The target is an ASCH domain-containing protein from Alphaproteobacteria, possibly just one domain of it.

Target sequence: MVPRLFPGIVAGRKTSTIRWREGPIVPGLLRYVCDGDPALRTIVRVIRVTTMLLRAAAAFLGRAADWPDAVLLDGMREHYPAITLDDAVEIVEHLTPMETEAQQHEPSTVS

Starting nanobody, numbered sequentially along the chain: QVQLQESGGGLVQPGGSLRLSCAASGTISSLYAMGWYRQAPGKERELVASILPGGIINYAESVEGRFTISRDNVKNTLYLQMNSLKPEDTAMYYCRDEKYDSWGQGTQVTVSS

Modelled complex:
Amino acid sequence: MVPRLFPGIVAGRKTSTIRWREGPIVPGLLRYVCDGDPALRTIVRVIRVTTMLLRAAAAFLGRAADWPDAVLLDGMREHYPAITLDDAVEIVEHLTPMETEAQQHEPSTVS
Amino acid sequence: QVQLQESGGGLVQPGGSLRLSCAASGTISSLYAMGWYRQAPGKERELVASILPGGIINYAESVEGRFTISRDNVKNTLYLQMNSLKPEDTAMYYCRDEKYDSWGQGTQVTVSS
């Protein structure tokens, strides 16, 4: 994971990621590692993976007001220069690191 | 193009351990995902564990805490360490290289008393 995005994952501000052609992810544990510093890592629980066209991602994530097509596309092209709005992407939704840790220490009943 | 060959399967008692290996005929790359899948009779093939670009590792809920995926780039080999095996883990296990969309022939794991 690039260093720019890692703090948001650790702090629990970012609980989804949009991935294109990076291989399969399924619900379960996922370990992020910060590029350039392997001691910086965090574990999150993936709860859902949904495939859709990139143009649908902002509405799906409740970010349509913040991410008009041009903003979404420019952001994605920082990592995927060739991506278009008509490309299929995977939306990976996960718990925060804190929520993940709490769930691993308690049997499935949390309120 | 790469050819993949799995090994290390067998018959084991519940609670036992096995280590699967997937030997690649060419250099494997950390720029592409590799993974282990399994298929039980009458069921769809499912992802068990993967190593993705950027050092990301993902485990399916059914195996978390029990299985460990790793890769040896010198030996061009992907591994799956399977501990605390259960009868539900009985399946044919396949290795996949996402760069070449390649599968191995599979290795059978049977967990039975």

Every structure and binding effect we discuss comes from prediction, and none from measurement.

## Positions 50 and 55

We begin in the binder's CDR2, with tyrosine in place of Ser50 and aspartate in place of Gly55. What this pair does to predicted binding is weaken it drastically. Ser50 hydrogen-bonds to the backbone of target Pro24, while Gly55 only grazes target Arg31 and Val33. The variant finds no reliable pose. The ring may be too bulky, or the loop may need glycine's flexibility, but we cannot separate the two.

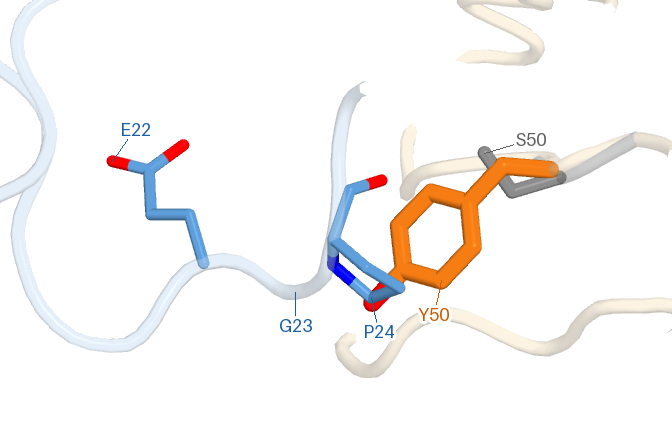
Tyr50 and target Glu22, Gly23 and Pro24 are overlaid on the earlier pose, with old side chains gray, new ones orange and target residues blue. Dashes in these pictures mark polar contacts in a single prediction; the text counts only contacts that most of the models share.

## Position 57

For the variant with arginine in place of Ile57, binding probably deteriorates sharply. Ile57 lies against target Arg31, and their backbones hydrogen-bond. With arginine, the model cannot settle on a complex, plausibly because two positive charges now face each other.

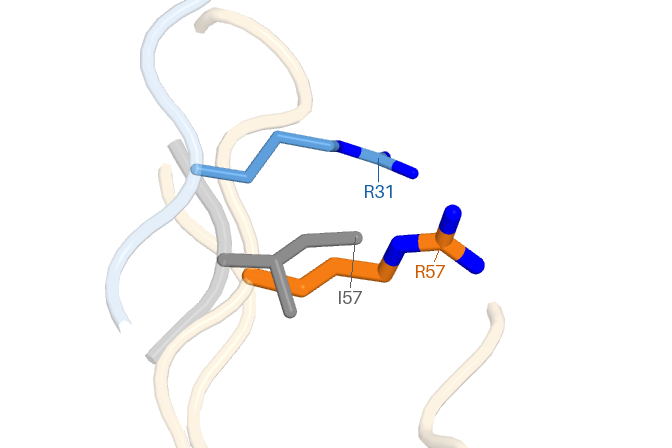
Arginine in place of Ile57 is overlaid on the earlier pose beside target Arg31.

## Position 50

Proline in place of Ser50, compared with the running best, produces far looser predicted binding. No dependable pose emerges. Proline lacks the hydroxyl that reaches target Pro24, and it also constrains the binder's backbone. Taken with the tyrosine variant, this suggests a site suited to something small that leaves the backbone undisturbed.

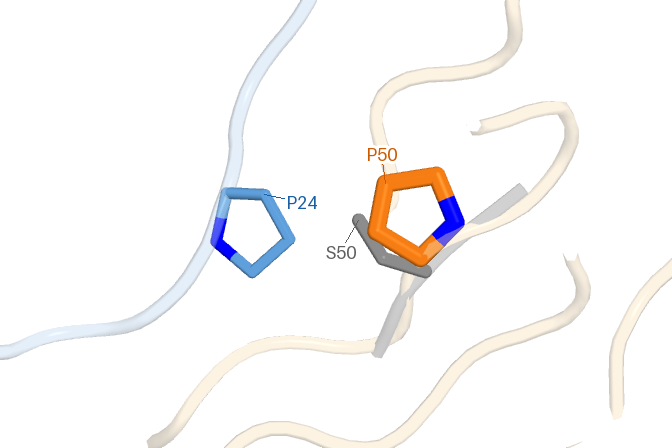
Proline in place of Ser50 is overlaid on the earlier pose near target Pro24.

## Position 56

Swap in arginine in place of Ile56, and the nanobody ends up a much weaker binder in the model. Ile56 rests on target Leu30 and Tyr32, a hydrophobic patch. The arginine variant has no convincing placement, and we can infer that the patch accommodates a charge poorly.

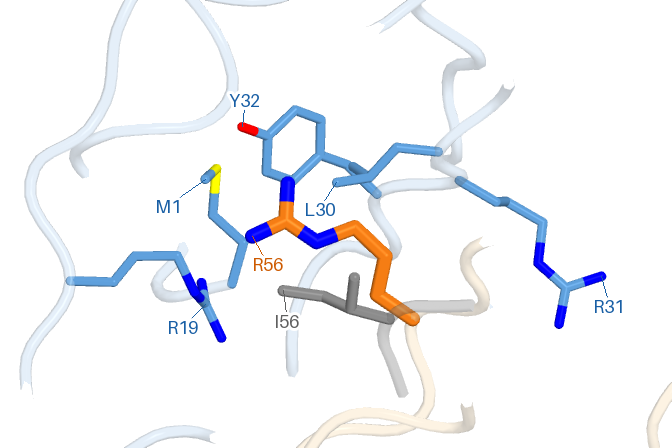
Arginine in place of Ile56 is overlaid on the earlier pose with target Met1, Arg19, Leu30, Arg31 and Tyr32.

## Position 58

Computationally, the binder carrying tyrosine in place of Asn58 binds very unfavorably compared with the running best. Asn58 touches target Ile25 and hydrogen-bonds to the backbone of Val26 and Leu29. With tyrosine, the pose becomes uncertain. An asparagine amide can both donate and accept hydrogen bonds at short reach, which a large ring is unlikely to imitate.

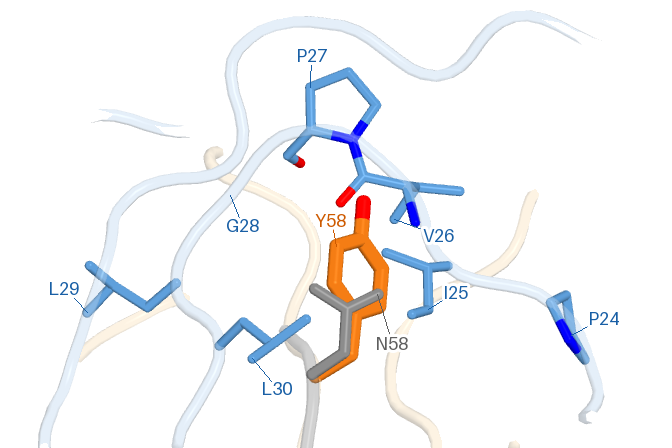
Tyrosine in place of Asn58 is overlaid on the earlier pose against target Pro24 through Leu30.

## Positions 58 and 59

Now take leucine in place of Asn58 and asparagine in place of Tyr59. What they do to computed binding is weaken it severely, leaving no trustworthy pose. Leucine is about asparagine's size, but its side chain cannot hydrogen-bond. Tyr59 pairs backbone to backbone with target Leu29, which asparagine could in principle also do. I would suspect position 58, though this variant does not isolate it.

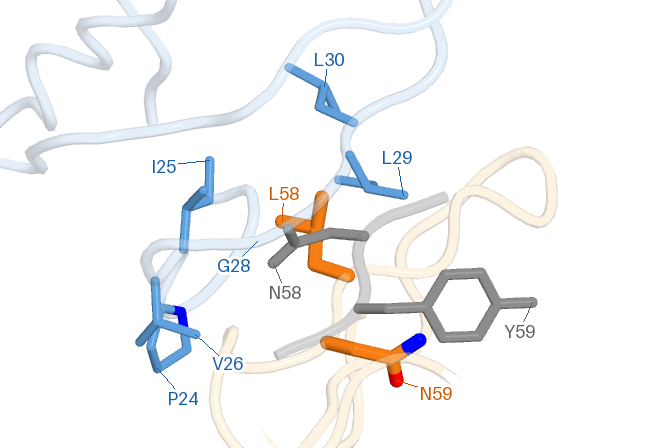
Leucine in place of Asn58 and asparagine in place of Tyr59 appear with target Pro24 to Val26 and Gly28 to Leu30.

## Position 57 again

For the variant with glutamate in place of Ile57, predicted binding improves. Glu57 keeps isoleucine's backbone hydrogen bond and packing with target Arg31, and adds a salt bridge to it. Recall the arginine variant: opposite charges give opposite outcomes, so charge complementarity is the likely explanation. This becomes the running best.

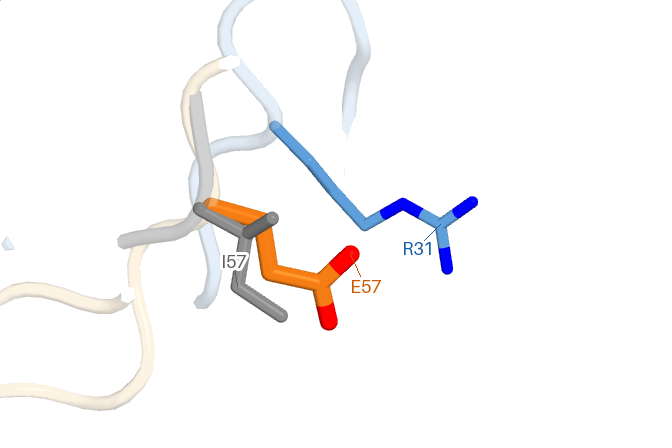
Glutamate in place of Ile57 appears with target Arg31.

## Position 58 again

Glutamate in place of Asn58, compared with the running best, produces much looser modelled binding, with no well-defined complex. Glutamate is longer and charged, and it cannot donate hydrogen bonds. It probably cannot satisfy the backbone of target Val26 and Leu29 as the amide does.

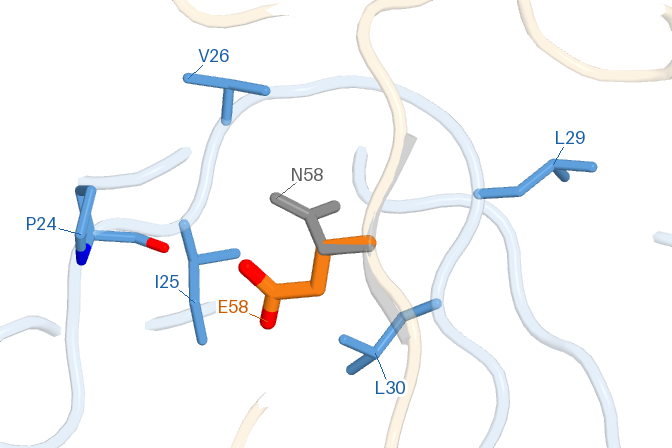
Glutamate in place of Asn58 is overlaid on the earlier pose with target Pro24, Ile25, Val26, Leu29 and Leu30.

## Position 54

Swap in tyrosine in place of Gly54, in CDR2, and the nanobody is predicted to bind much like the running best. In that design, Gly54 makes no consistent contact with the target. Tyrosine leans on target Met1, so there seems to be room, but the contact brings no clear benefit. We keep glycine.

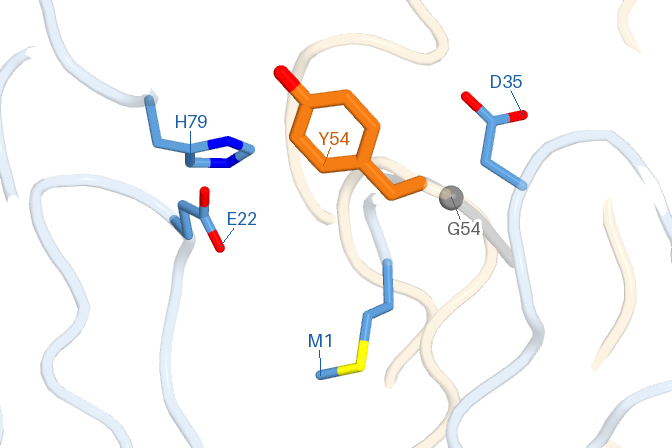
Tyrosine in place of Gly54 appears with target Met1, Glu22, Asp35 and His79.

## Position 54 again

Computationally, the binder carrying aspartate in place of Gly54 binds favorably compared with the running best. Where glycine had no lasting partner, Asp54 forms a salt bridge with target Arg19. Since tyrosine made little difference, charge seems to matter more here than filling space.

Other contacts shift too. In CDR1, the binder's Tyr32 now meets target Arg21 and Glu22, and its Ala33 makes a backbone hydrogen bond with Glu22. Binder Ser50 loses its bond to target Pro24, so that bond appears dispensable. We carry Asp54 forward alongside Glu57.

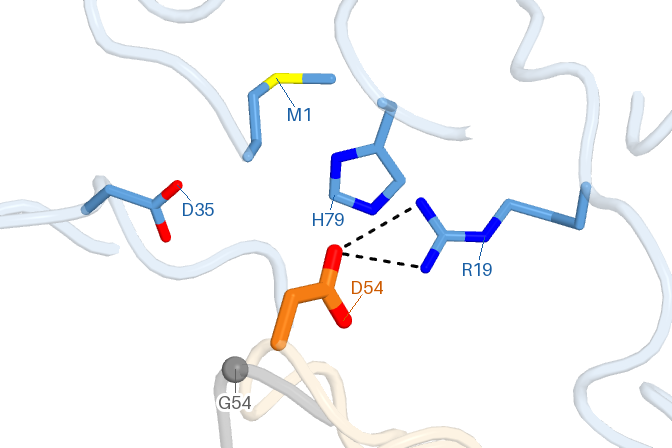
Aspartate in place of Gly54 appears with target Met1, Arg19, Asp35 and His79.

## Positions 33 and 57

Next we have histidine in place of Ala33 and isoleucine in place of Glu57. What this combination does to predicted binding is weaken it greatly. His33 trades alanine's backbone bond with target Glu22 for packing on that residue and a hydrogen bond to the backbone of Gly23. Ile57 keeps the other contacts with target Arg31 but gives up the salt bridge.

Meanwhile, binder Tyr32 leaves target Arg21 and Glu22, binder Glu98 leaves Gly23, and binder Asp54 sits near the like-charged Glu22. Our earlier comparison at position 57 suggests the lost salt bridge contributes, but histidine's share is unknown.

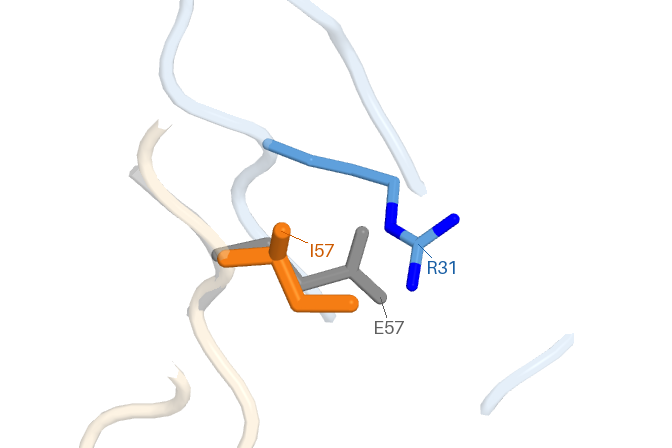
Isoleucine in place of Glu57 appears with target Arg31.

## Positions 33 and 53

For the variant with serine in place of Ala33 and tyrosine in place of Pro53, binding probably improves. Ser33 touches target Glu22 and hydrogen-bonds to its backbone, replacing alanine's backbone-to-backbone bond. Pro53, in CDR2, only rested against Glu22. Tyr53 keeps that contact, adds a hydrogen bond to Glu22 from its own backbone, and reaches target His79 and Tyr80, hydrogen-bonding to the histidine. Chemically this makes sense, since tyrosine supplies a backbone NH that proline lacks, plus a ring for aromatic neighbors.

Binder Leu52 also gains contact with target Arg19 and Glu22, and binder Asp54 bonds to the backbone of Met1. Binder Tyr32 loses Arg21 and Glu22, and binder Glu98 loses Pro24. We cannot credit either mutation alone, and both enter the running best.

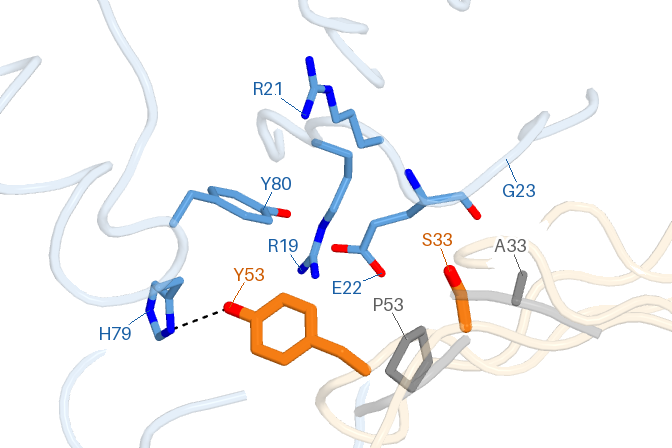
Tyrosine in place of Pro53 and serine in place of Ala33 appear with target Arg19, Arg21, Glu22, Gly23, His79 and Tyr80.

## Position 52

Tyrosine in place of Leu52, compared with the running best, produces looser predicted binding. Leucine sits against target Arg19 and Glu22. Tyrosine keeps Glu22, loses Arg19, and picks up Ile25 and a hydrogen bond to the backbone of Pro24. But binder Tyr53 loses its backbone bond to Glu22. The larger ring may be buying its new contacts by disturbing its neighbor, and leucine stays.

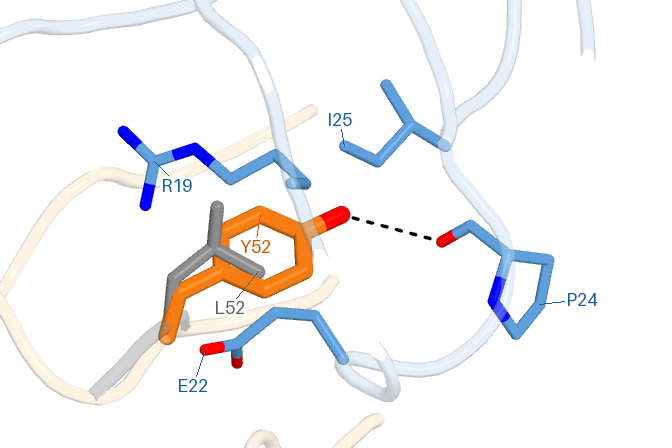
Tyrosine in place of Leu52 appears with target Arg19, Glu22, Pro24 and Ile25.

## Positions 55 and 57

Swap in tyrosine in place of Gly55 and threonine in place of Glu57, and the nanobody ends up a far weaker binder by prediction, without a credible pose. Threonine cannot make the salt bridge to target Arg31. Yet isoleucine held a pose without it, which casts suspicion on crowding or strain where Gly55 skims target Arg31 and Val33. That remains an inference, because glycine is never changed alone.

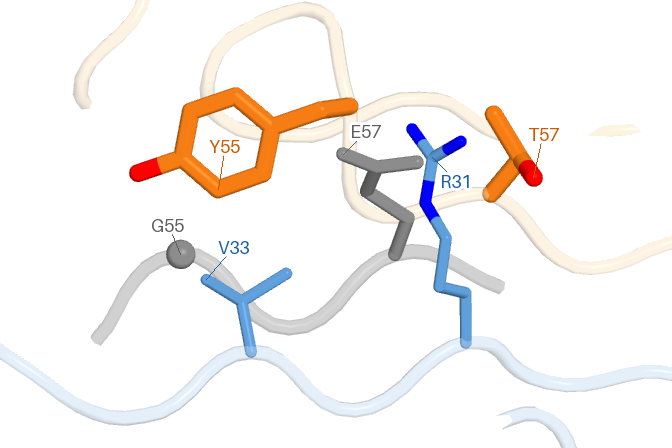
Threonine in place of Glu57 and tyrosine in place of Gly55 appear with target Arg31 and Val33.

## Back to position 58

Computationally, the binder carrying serine in place of Asn58 binds much less favorably than the running best. Here Asn58 nestles against target Ile25 and Leu30 while bonding to the backbone of Val26 and Leu29. Serine is polar, but it too leaves the pose unresolved. With larger, nonpolar, charged and smaller replacements all faring badly, the amide's particular reach and geometry seem to be what counts.

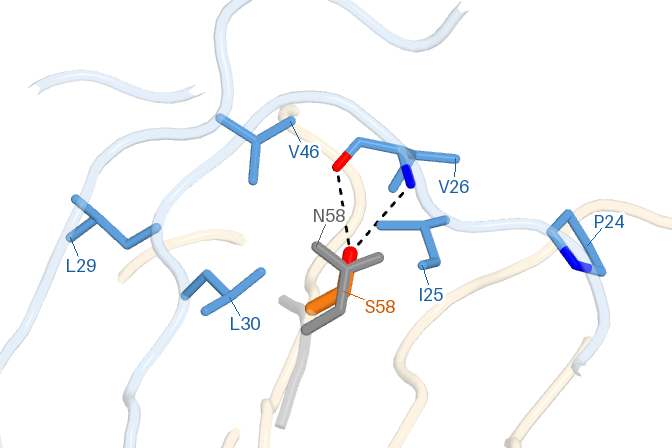
Serine in place of Asn58 appears with target Pro24, Ile25, Val26, Leu29, Leu30 and Val46.

## Position 96

In CDR3, what isoleucine in place of Arg96 does to predicted binding is weaken it. Arg96 only brushes target Pro24, and isoleucine has no stable contact, so direct interactions explain little. Elsewhere, binder Ser33 loses its hold on target Glu22, and binder Leu47 leaves Pro24. Arginine may therefore help position the surrounding binder surface, and we keep it.

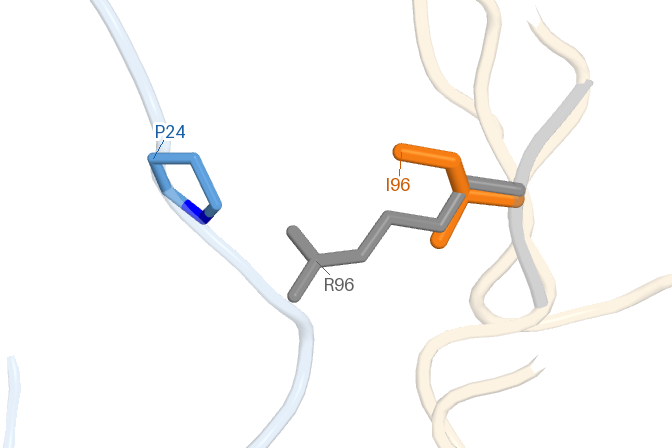
Isoleucine in place of Arg96 appears with target Pro24.

## What this target wants

The best design overall carries Ser33, Tyr53, Asp54 and Glu57. It is predicted to bind far better than the starting nanobody, with a confidently modelled interface.

Final sequence: QVQLQESGGGLVQPGGSLRLSCAASGTISSLYSMGWYRQAPGKERELVASILYDGIENYAESVEGRFTISRDNVKNTLYLQMNSLKPEDTAMYYCRDEKYDSWGQGTQVTVSS

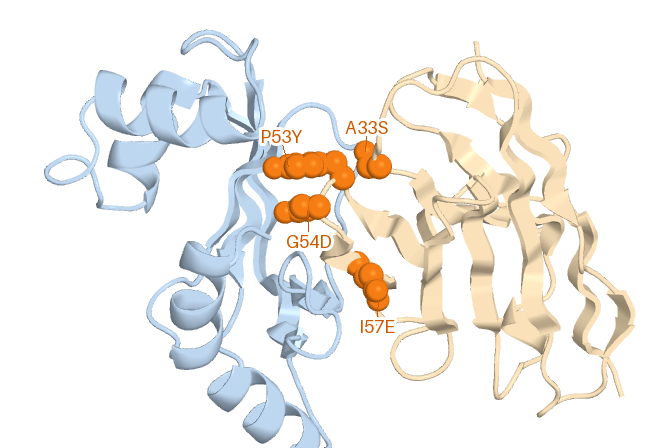
The whole final complex shows the target in pale blue, the binder in pale orange, and side chains that differ from the start as orange spheres.

The predictions favor an interface carried mainly by CDR2. Binder positions 57 and 59 pair with the backbone of target Arg31 and Leu29. Between them, position 58 calls for asparagine, while hydrophobic Ile56 covers target Leu30 and Tyr32.

They also favor acidic side chains facing the target's arginines: Asp54 at Arg19 and Glu57 at Arg31. Framework Glu61 and Glu64 echo this at target Arg45, though neither is varied here. Around target Glu22, the preferred combination is compact Leu52, small polar Ser33, and aromatic Tyr53 reaching toward target His79 and Tyr80.

Finally, the predictions argue against arginine at binder position 56 or 57, proline at 50, tyrosine at 52, isoleucine at 96, and every replacement tried for Asn58. Keeping position 50 small and Gly55 unchanged is the cautious choice, although the evidence on bulk at both comes from paired mutations.